The target is the CRISPR-associated endoribonuclease Cas2 from Microvenator marinus. Its site is a largely helical surface with adjoining loops, met by the three complementarity-determining regions (CDRs) of a 120-residue nanobody.

Target sequence: MMRIGINRIIITYDICDDSRRTDIFECLKGFGEHIQYSVFCVELNEISMTRLQAKLAELIQHDEDQVLFFDLGPVQGRGSNAVTAIGKPFKAGTRRAFVL

Starting nanobody: QVQLQESGGGLVQAGGSLRLSCAASGSTRRINFMGWYRQAPGKEREQVAGINFLDETYYADSVKGRFTISRDNDTVYLQMNSLKPEDTAVYYCAASRAGWARYASDMNYWGQGTQVTVSS

A model of the two together, with the target as the first chain:
């Protein structure tokens, strides 16, 4: 059985159009942790990361928008210690079942 | 605008199986999560299963091990095995723009529902 590791990844986006920006936010909502304006933390294996990148590429205008992916490394490794915060603490989110 | 069309409901004896399908049409590129809800007479609508664009899944405890959700492009399926009379309900397909959506309030689109009746 082949094992695929889970990495912690910070996603930042700068989207020129309000509607497209909402599309990016909605795609990441509930699945990633929204840690700052236009900044999410996700924890994904390589296959899921490739699928996410393909999805986000469908949503942006390539000559106007930018999405950056900062791969911090394995969640049980370098990724667990990659973020230092001042002020409000950094929270690496997990998916939650909520009544909203 | 997105439309969801359920099919596959019907009458089945306890212990039997059914396969539900939900086809999404229209402007589907923003759909990131699809799932199934059910509502029995006199009860509140509850989420049964869901799947997102990464093939990550959710199942209600009452159906784990018996129901399997899957997707193929803009169509989701619910394979329902070992059916019980308690599974009798109207089953609704639902879709969300959110990448993970556990609650009815997160759903942006709903189907019209398909009746599943499990006789003892």
């Amino acid at each position: 059985m082949m094992r695929i590791g889970i990495n912690r990844i910070i996603i930042t986006y700068d989207i020129c159009d309000d509607s497209r920006r909402t599309d990016i936010f909605e795609c990441l909502k509930g699945f990633g942790e929204h840690i700052q304006y236009s900044v999410f933390c996700v924890e994904l294996n390589e296959i899921s990361m490739t699928r996410l990148q393909a999805k986000l590429a469908e949503l942006i205008q390539h000559d106007e928008d930018q999405v950056l992916f900062f791969d911090l490394g394995p969640v049980q490794g370098r990724g667990s210690n990659a973020v230092t915060a001042i002020g409000k603490p950094f929270k690496a989110g997990t998916r939650r079942a909520f009544v909203l | 605008q997105v439309q969801l069309q359920e099919s596959g409901g019907g009458l089945v004896q306890a212990g039997g199986s059914l396969r539900l399908s939900c086809a999404a049409s229209g402007s589907t590129r923003r759909i990131n999560f699809m799932g199934w809800y059910r509502q029995a007479p006199g009860k509140e609508r509850e989420q049964v299963a869901g799947i997102n664009f990464l093939d990550e899944t959710y199942y209600a405890d009452s159906v784990k091990g018996r129901f399997t959700i899957s997707r193929d492009n803009d169509t989701v399926y619910l394979q329902m095995n070992s059916l019980k009379p308690e599974d009798t309900a109207v089953y609704y397909c639902a879709a969300s723009r959110a990448g993970w959506a556990r609650y009815a309030s997160d759903m942006n689109y709903w189907g019209q529902g398909t009746q599943v009746t499990v006789s003892s």

Initially, CDR1 lies against target D23, C27 and K55, CDR2 around target F31, R51 and L52, and CDR3 along target E26 to F31. Numbering is sequential along each chain and follows no antibody scheme. All structures and binding changes are computed predictions, not measurements. Each design is made from the baseline, the best nanobody so far.

The first design carries R102F in CDR3, where the arginine only grazes target R96. Versus the baseline, it is predicted to bind about equally well. The phenylalanine rests against target A97, apparently exchanging one marginal contact for another, and is not retained.

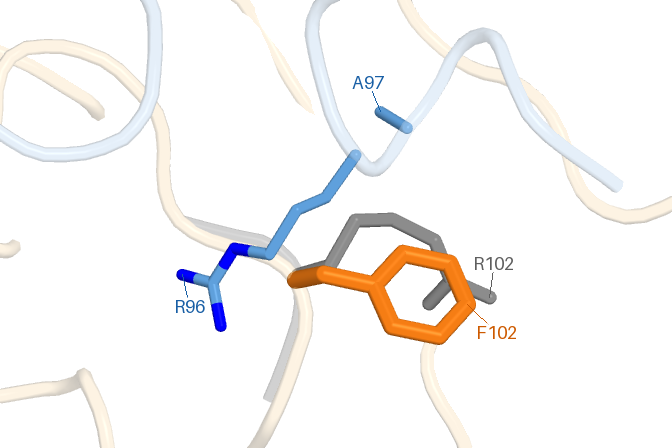
R102F near target R96 and A97, with the old side chain gray, the new one orange and target residues blue. The close-ups each come from a single predicted structure, whose polar contacts are dashed; a bond that most other predictions lack is treated as absent in the text.

F53Y and R97L alter a CDR2 ring lying against target C27, L52 and K55 and a CDR3 arginine touching target E26. Compared with the baseline, the pair is predicted to reduce affinity. The tyrosine adds contact with target F31 and a hydrogen bond to the C27 backbone, while the leucine still meets target E26. Burying a hydroxyl or removing a positive charge beside a glutamate could each be responsible.

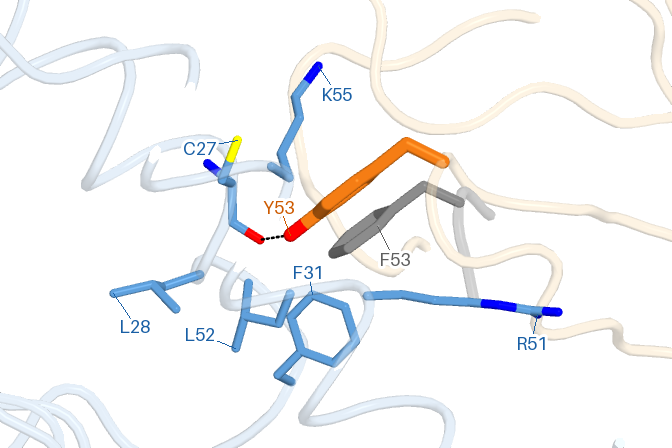
F53Y among target C27, F31, L52 and K55.

Consider D55E, which lengthens a CDR2 side chain salt-bridged to target R51. Predicted affinity is neither appreciably raised nor lowered. The glutamate leans on R51 without the bridge, suggesting that this charge pair contributes little. The starting nanobody remains the baseline.

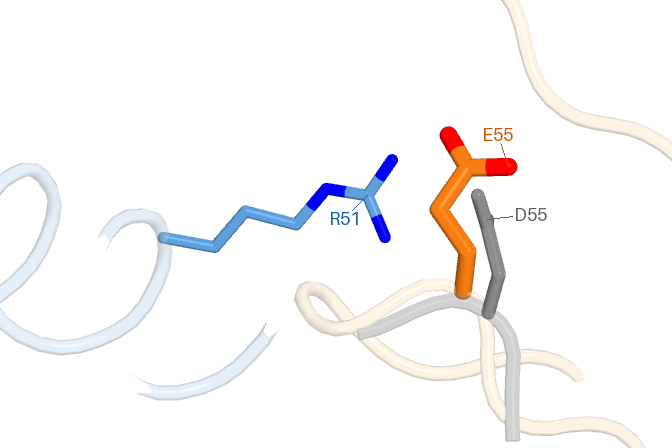
D55E beside target R51.

R30K and D55F replace two salt-bridging residues, paired with target D23 and R51 respectively. Together they are predicted to favor complex formation, and both enter the baseline. The lysine preserves the bridge to D23, and the phenylalanine lies against R51. An aromatic face can suit arginine without the cost of desolvating a carboxylate, although neither mutation is tested alone.

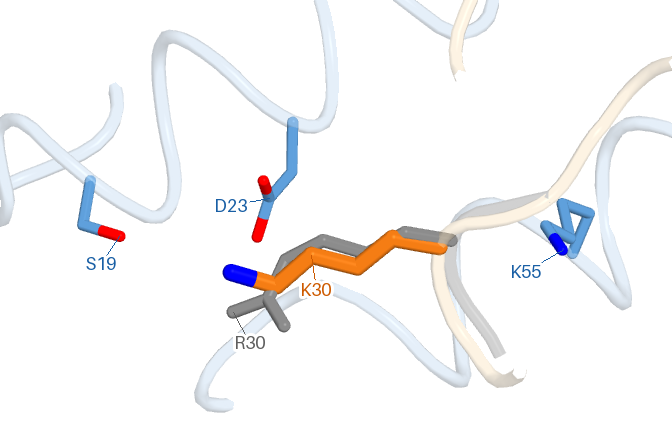
R30K with target S19, D23 and K55.

The next design combines F53V and G99S. Binder F53 contacts target C27, F31, L52 and K55, while G99 in CDR3 makes main-chain hydrogen bonds with target E26 and K29. Versus the baseline, the design is predicted to bind far worse. The valine reaches only target F31 and K55. The serine bonds to the target backbone at E26 and C27, but hydrogen bonds from binder N32 to target K55 and binder W100 to target K29 disappear. An underfilled hydrophobic patch and a displaced CDR3 are both plausible causes.

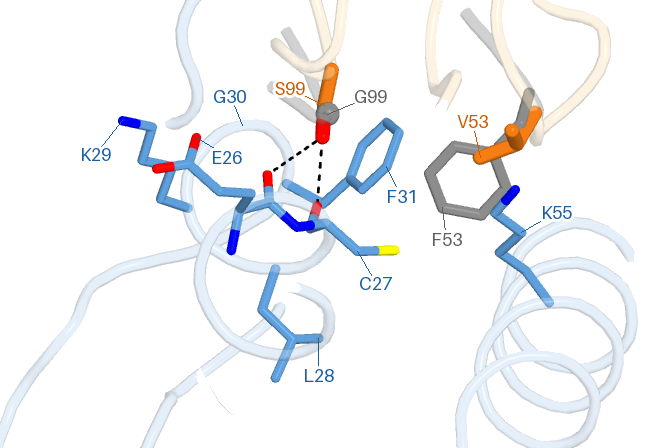
G99S and F53V with target E26 to F31 and K55.

L54F enlarges a CDR2 leucine nestled among target F31, S48, R51 and L52, and F55D returns the ring on target R51 to aspartate. The pair is predicted to reduce affinity sharply compared with the baseline. Binder F54 keeps the leucine's partners, including its backbone hydrogen bond to R51, whereas D55 makes no stable contact. The loss may reflect the missing ring at 55, crowding at 54, or both.

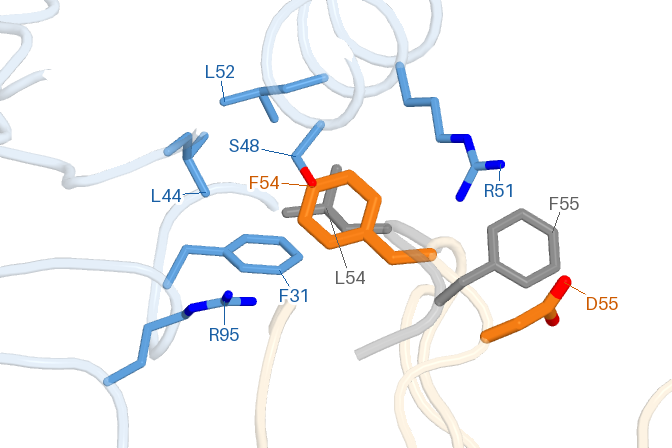
L54F and F55D with target F31, S48, R51 and L52.

Consider R29Q with G99N. Binder R29 in CDR1 bonds through its backbone to target K55, and G99 pairs with the target backbone at E26 and K29. Relative to the baseline, modelled affinity is greatly lowered. The glutamine keeps the K55 bond, but the asparagine bonds instead to the backbone of target C27 and G30, and binder W100 again loses its bond to target K29. This resemblance to G99S suggests that a side chain at 99 disturbs the close approach of the backbones.

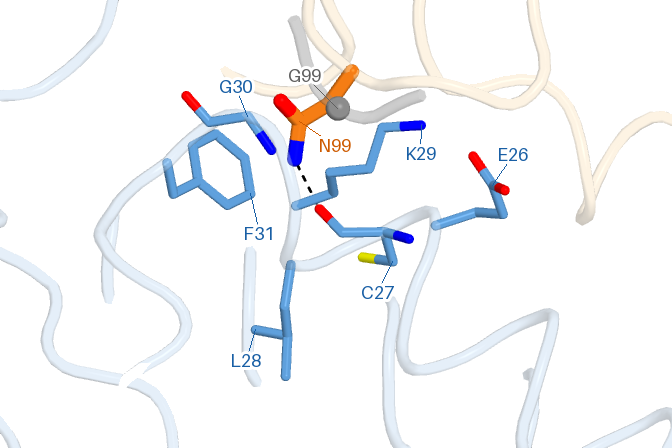
G99N against target E26 to F31.

K30R restores arginine opposite target D23, while L54N puts an amide in place of the leucine touching target F31, S48, R51 and L52. The combination is expected to strongly disfavor complex formation. The arginine keeps the salt bridge and adds a hydrogen bond to target S19. The asparagine bonds to target S48 but leaves F31 and L52, and the bond between binder W100 and target K29 is lost. The new polar contacts probably cannot replace hydrophobic burial.

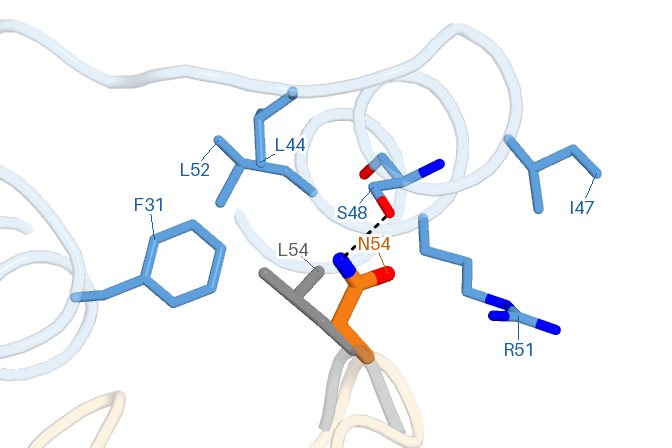
L54N with target F31, S48, R51 and L52.

K30R, at the salt bridge to target D23, is next paired with W100F in CDR3, where the tryptophan covers target G30 and F31 and bonds to the K29 backbone. Versus the baseline, predicted binding is far worse. The salt bridge persists, but the phenylalanine gives up target K29 and F31, touching G30, R96, A97 and F98. The larger indole may be needed to seat the loop, though its effect is not isolated.

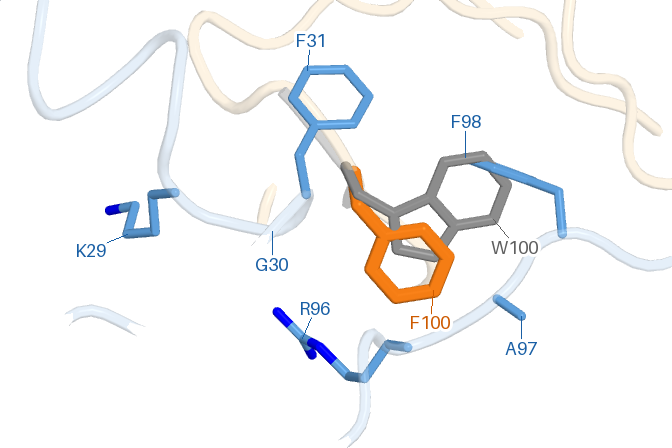
W100F with target K29 to F31 and R96 to F98.

E56W replaces a CDR2 glutamate that, in the current baseline, forms a salt bridge with target R96. This mutation is predicted to enhance affinity and is carried forward. The tryptophan contacts target F31, L44 and L100 and hydrogen-bonds to S48. An indole offers a broad nonpolar face together with a hydrogen-bond donor, which seems to suit this patch better than a charge does.

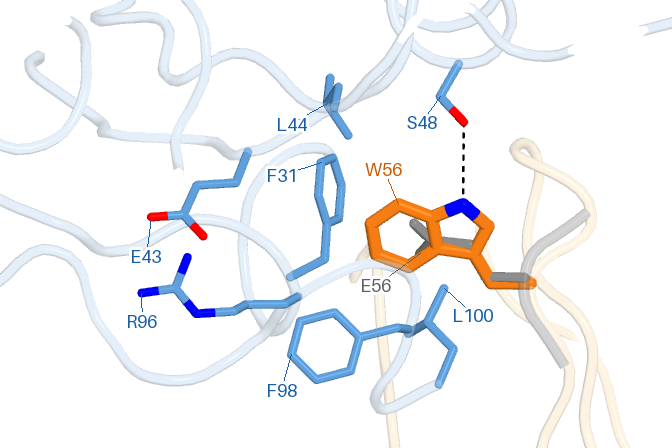
E56W with target F31, L44, S48, R96 and L100.

Consider K30T, which shortens the side chain that touches and salt-bridges target D23. Relative to the baseline, computed affinity is essentially unchanged, and the lysine stays. The threonine still touches D23, while binder R97 takes up a salt bridge to it, possibly compensating for the lost charge.

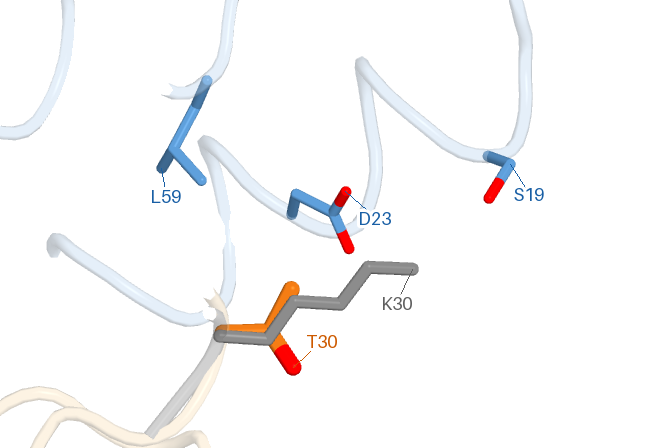
K30T near target S19, D23 and L59.

I31Q changes a CDR1 residue whose backbone bonds to target K55, and L54E changes the leucine among target F31, S48, R51 and L52. The pair is predicted to strongly disfavor complex formation. No reliable binding arrangement emerges, so contacts cannot explain the result. Burying a carboxylate beside hydrophobic residues is one possible cost.

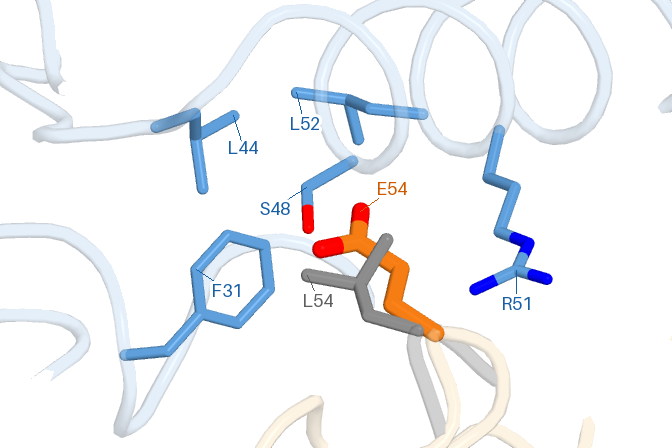
L54E, overlaid on the baseline pose, with target F31, S48, R51 and L52.

R29L and A98Y alter a CDR1 arginine that engages target K55 through its backbone and a CDR3 alanine touching target K29. Versus the baseline, the design is predicted to bind better, and both mutations are kept. The leucine retains the backbone bond and reaches target E58 and L59, while the tyrosine lies along target E26 and K29. Binder W56 also gains contact with target F98, and binder R97 a salt bridge to target E26. Broader packing probably helps, but the two contributions cannot be separated.

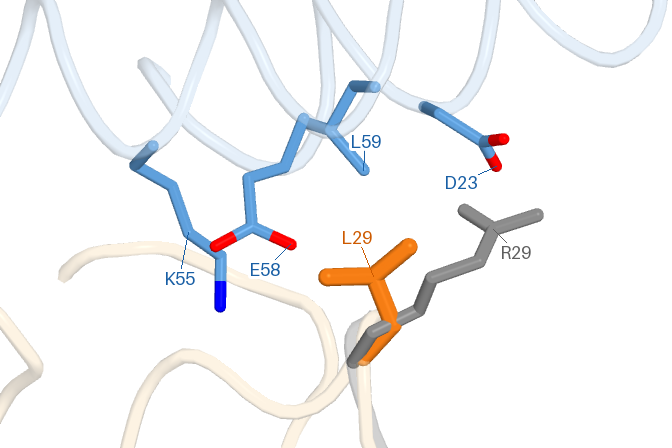
R29L with target D23, K55, E58 and L59.

L54Y places a phenol where the binder's leucine meets target F31, S48, R51 and L52. Compared with the baseline, it is predicted to reduce affinity greatly. The nanobody cannot be placed with confidence, so new contacts are unknown. Because the mutation is made alone, it shows that position 54 is sensitive, perhaps because the space is too tight for a ring.

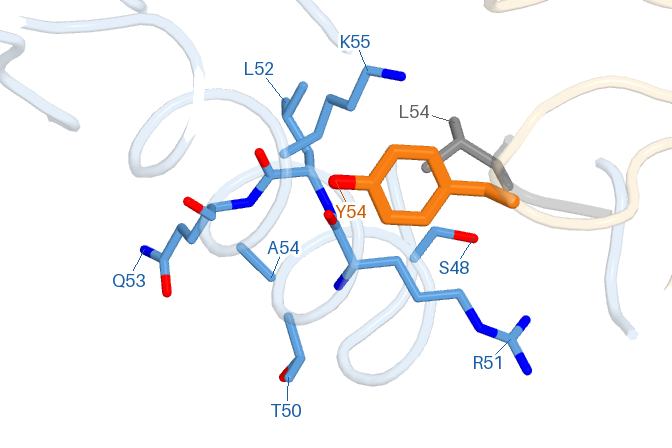
L54Y, overlaid on the baseline pose, with target S48, R51, L52 and K55.

Consider F55D with G99M, replacing the ring on target R51 and the glycine bonded to the backbone of target E26 and K29. Relative to the baseline, expected affinity is much lower. The modelled complex is too uncertain to interpret, although the result fits the earlier designs that lose either the ring or the glycine.

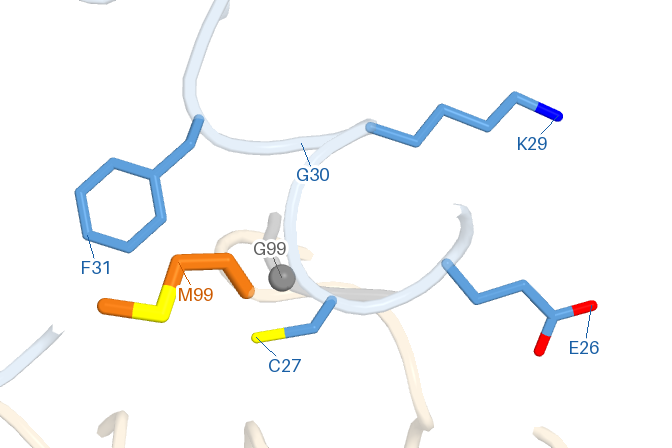
G99M with target E26, C27, K29, G30 and F31.

L54I moves the branch point of the leucine contacting target F31, S48, R51 and L52, and F55Y adds a hydroxyl to the ring on target R51. Together they are predicted to disfavor complex formation, and neither is kept. The tyrosine still meets R51, but the isoleucine loses both the L52 contact and the backbone bond to R51. This suggests that shape matters at 54 as well as hydrophobicity, though the hydroxyl may contribute.

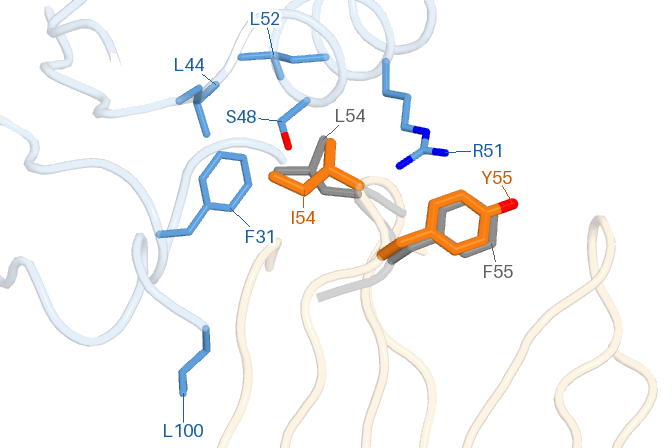
L54I and F55Y with target F31, S48, R51 and L52.

The best design overall carries R29L, R30K, D55F, E56W and A98Y. It is predicted to bind far better than the starting nanobody, with a confidently modelled interface.

Final nanobody: QVQLQESGGGLVQAGGSLRLSCAASGSTLKINFMGWYRQAPGKEREQVAGINFLFWTYYADSVKGRFTISRDNDTVYLQMNSLKPEDTAVYYCAASRYGWARYASDMNYWGQGTQVTVSS

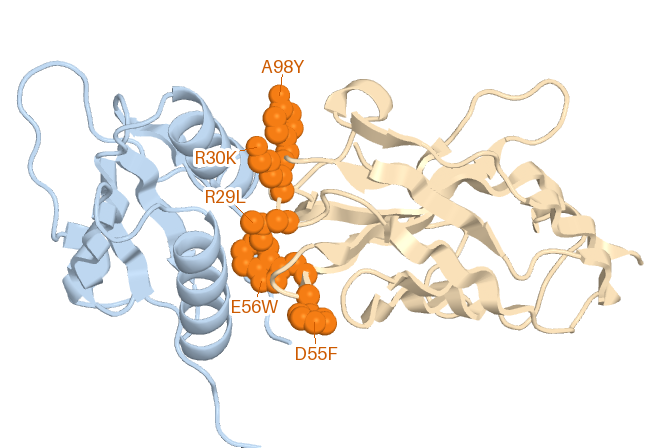
The final complex, with the target pale blue, the binder pale orange and the mutated side chains as orange spheres.

The predictions favor a hydrophobic CDR2 gathered around target F31. Binder F53 covers target C27 and L52, binder L54 fits beside target S48 and L52, binder F55 lies on target R51, and binder W56 extends to target L44 and F98. Of the gains, only that from W56 is traced to a single mutation. In CDR3, the favored arrangement has G99 and W100 bonded to the target backbone, with R97 and Y98 against target E26. CDR1 holds target K55 through hydrogen bonds from residues 29, 31 and 32, with leucine at 29 adding nonpolar contact. Binder position 30 tolerates threonine, and 102 tolerates phenylalanine.

The predictions argue against replacing binder L54, most directly with tyrosine. On the evidence of paired mutations, they also discourage adding a side chain at 99, shrinking 53 or 100, and returning aspartate to 55. Overall, they favor close-fitting nonpolar side chains and intact backbone pairing over additional polar contacts.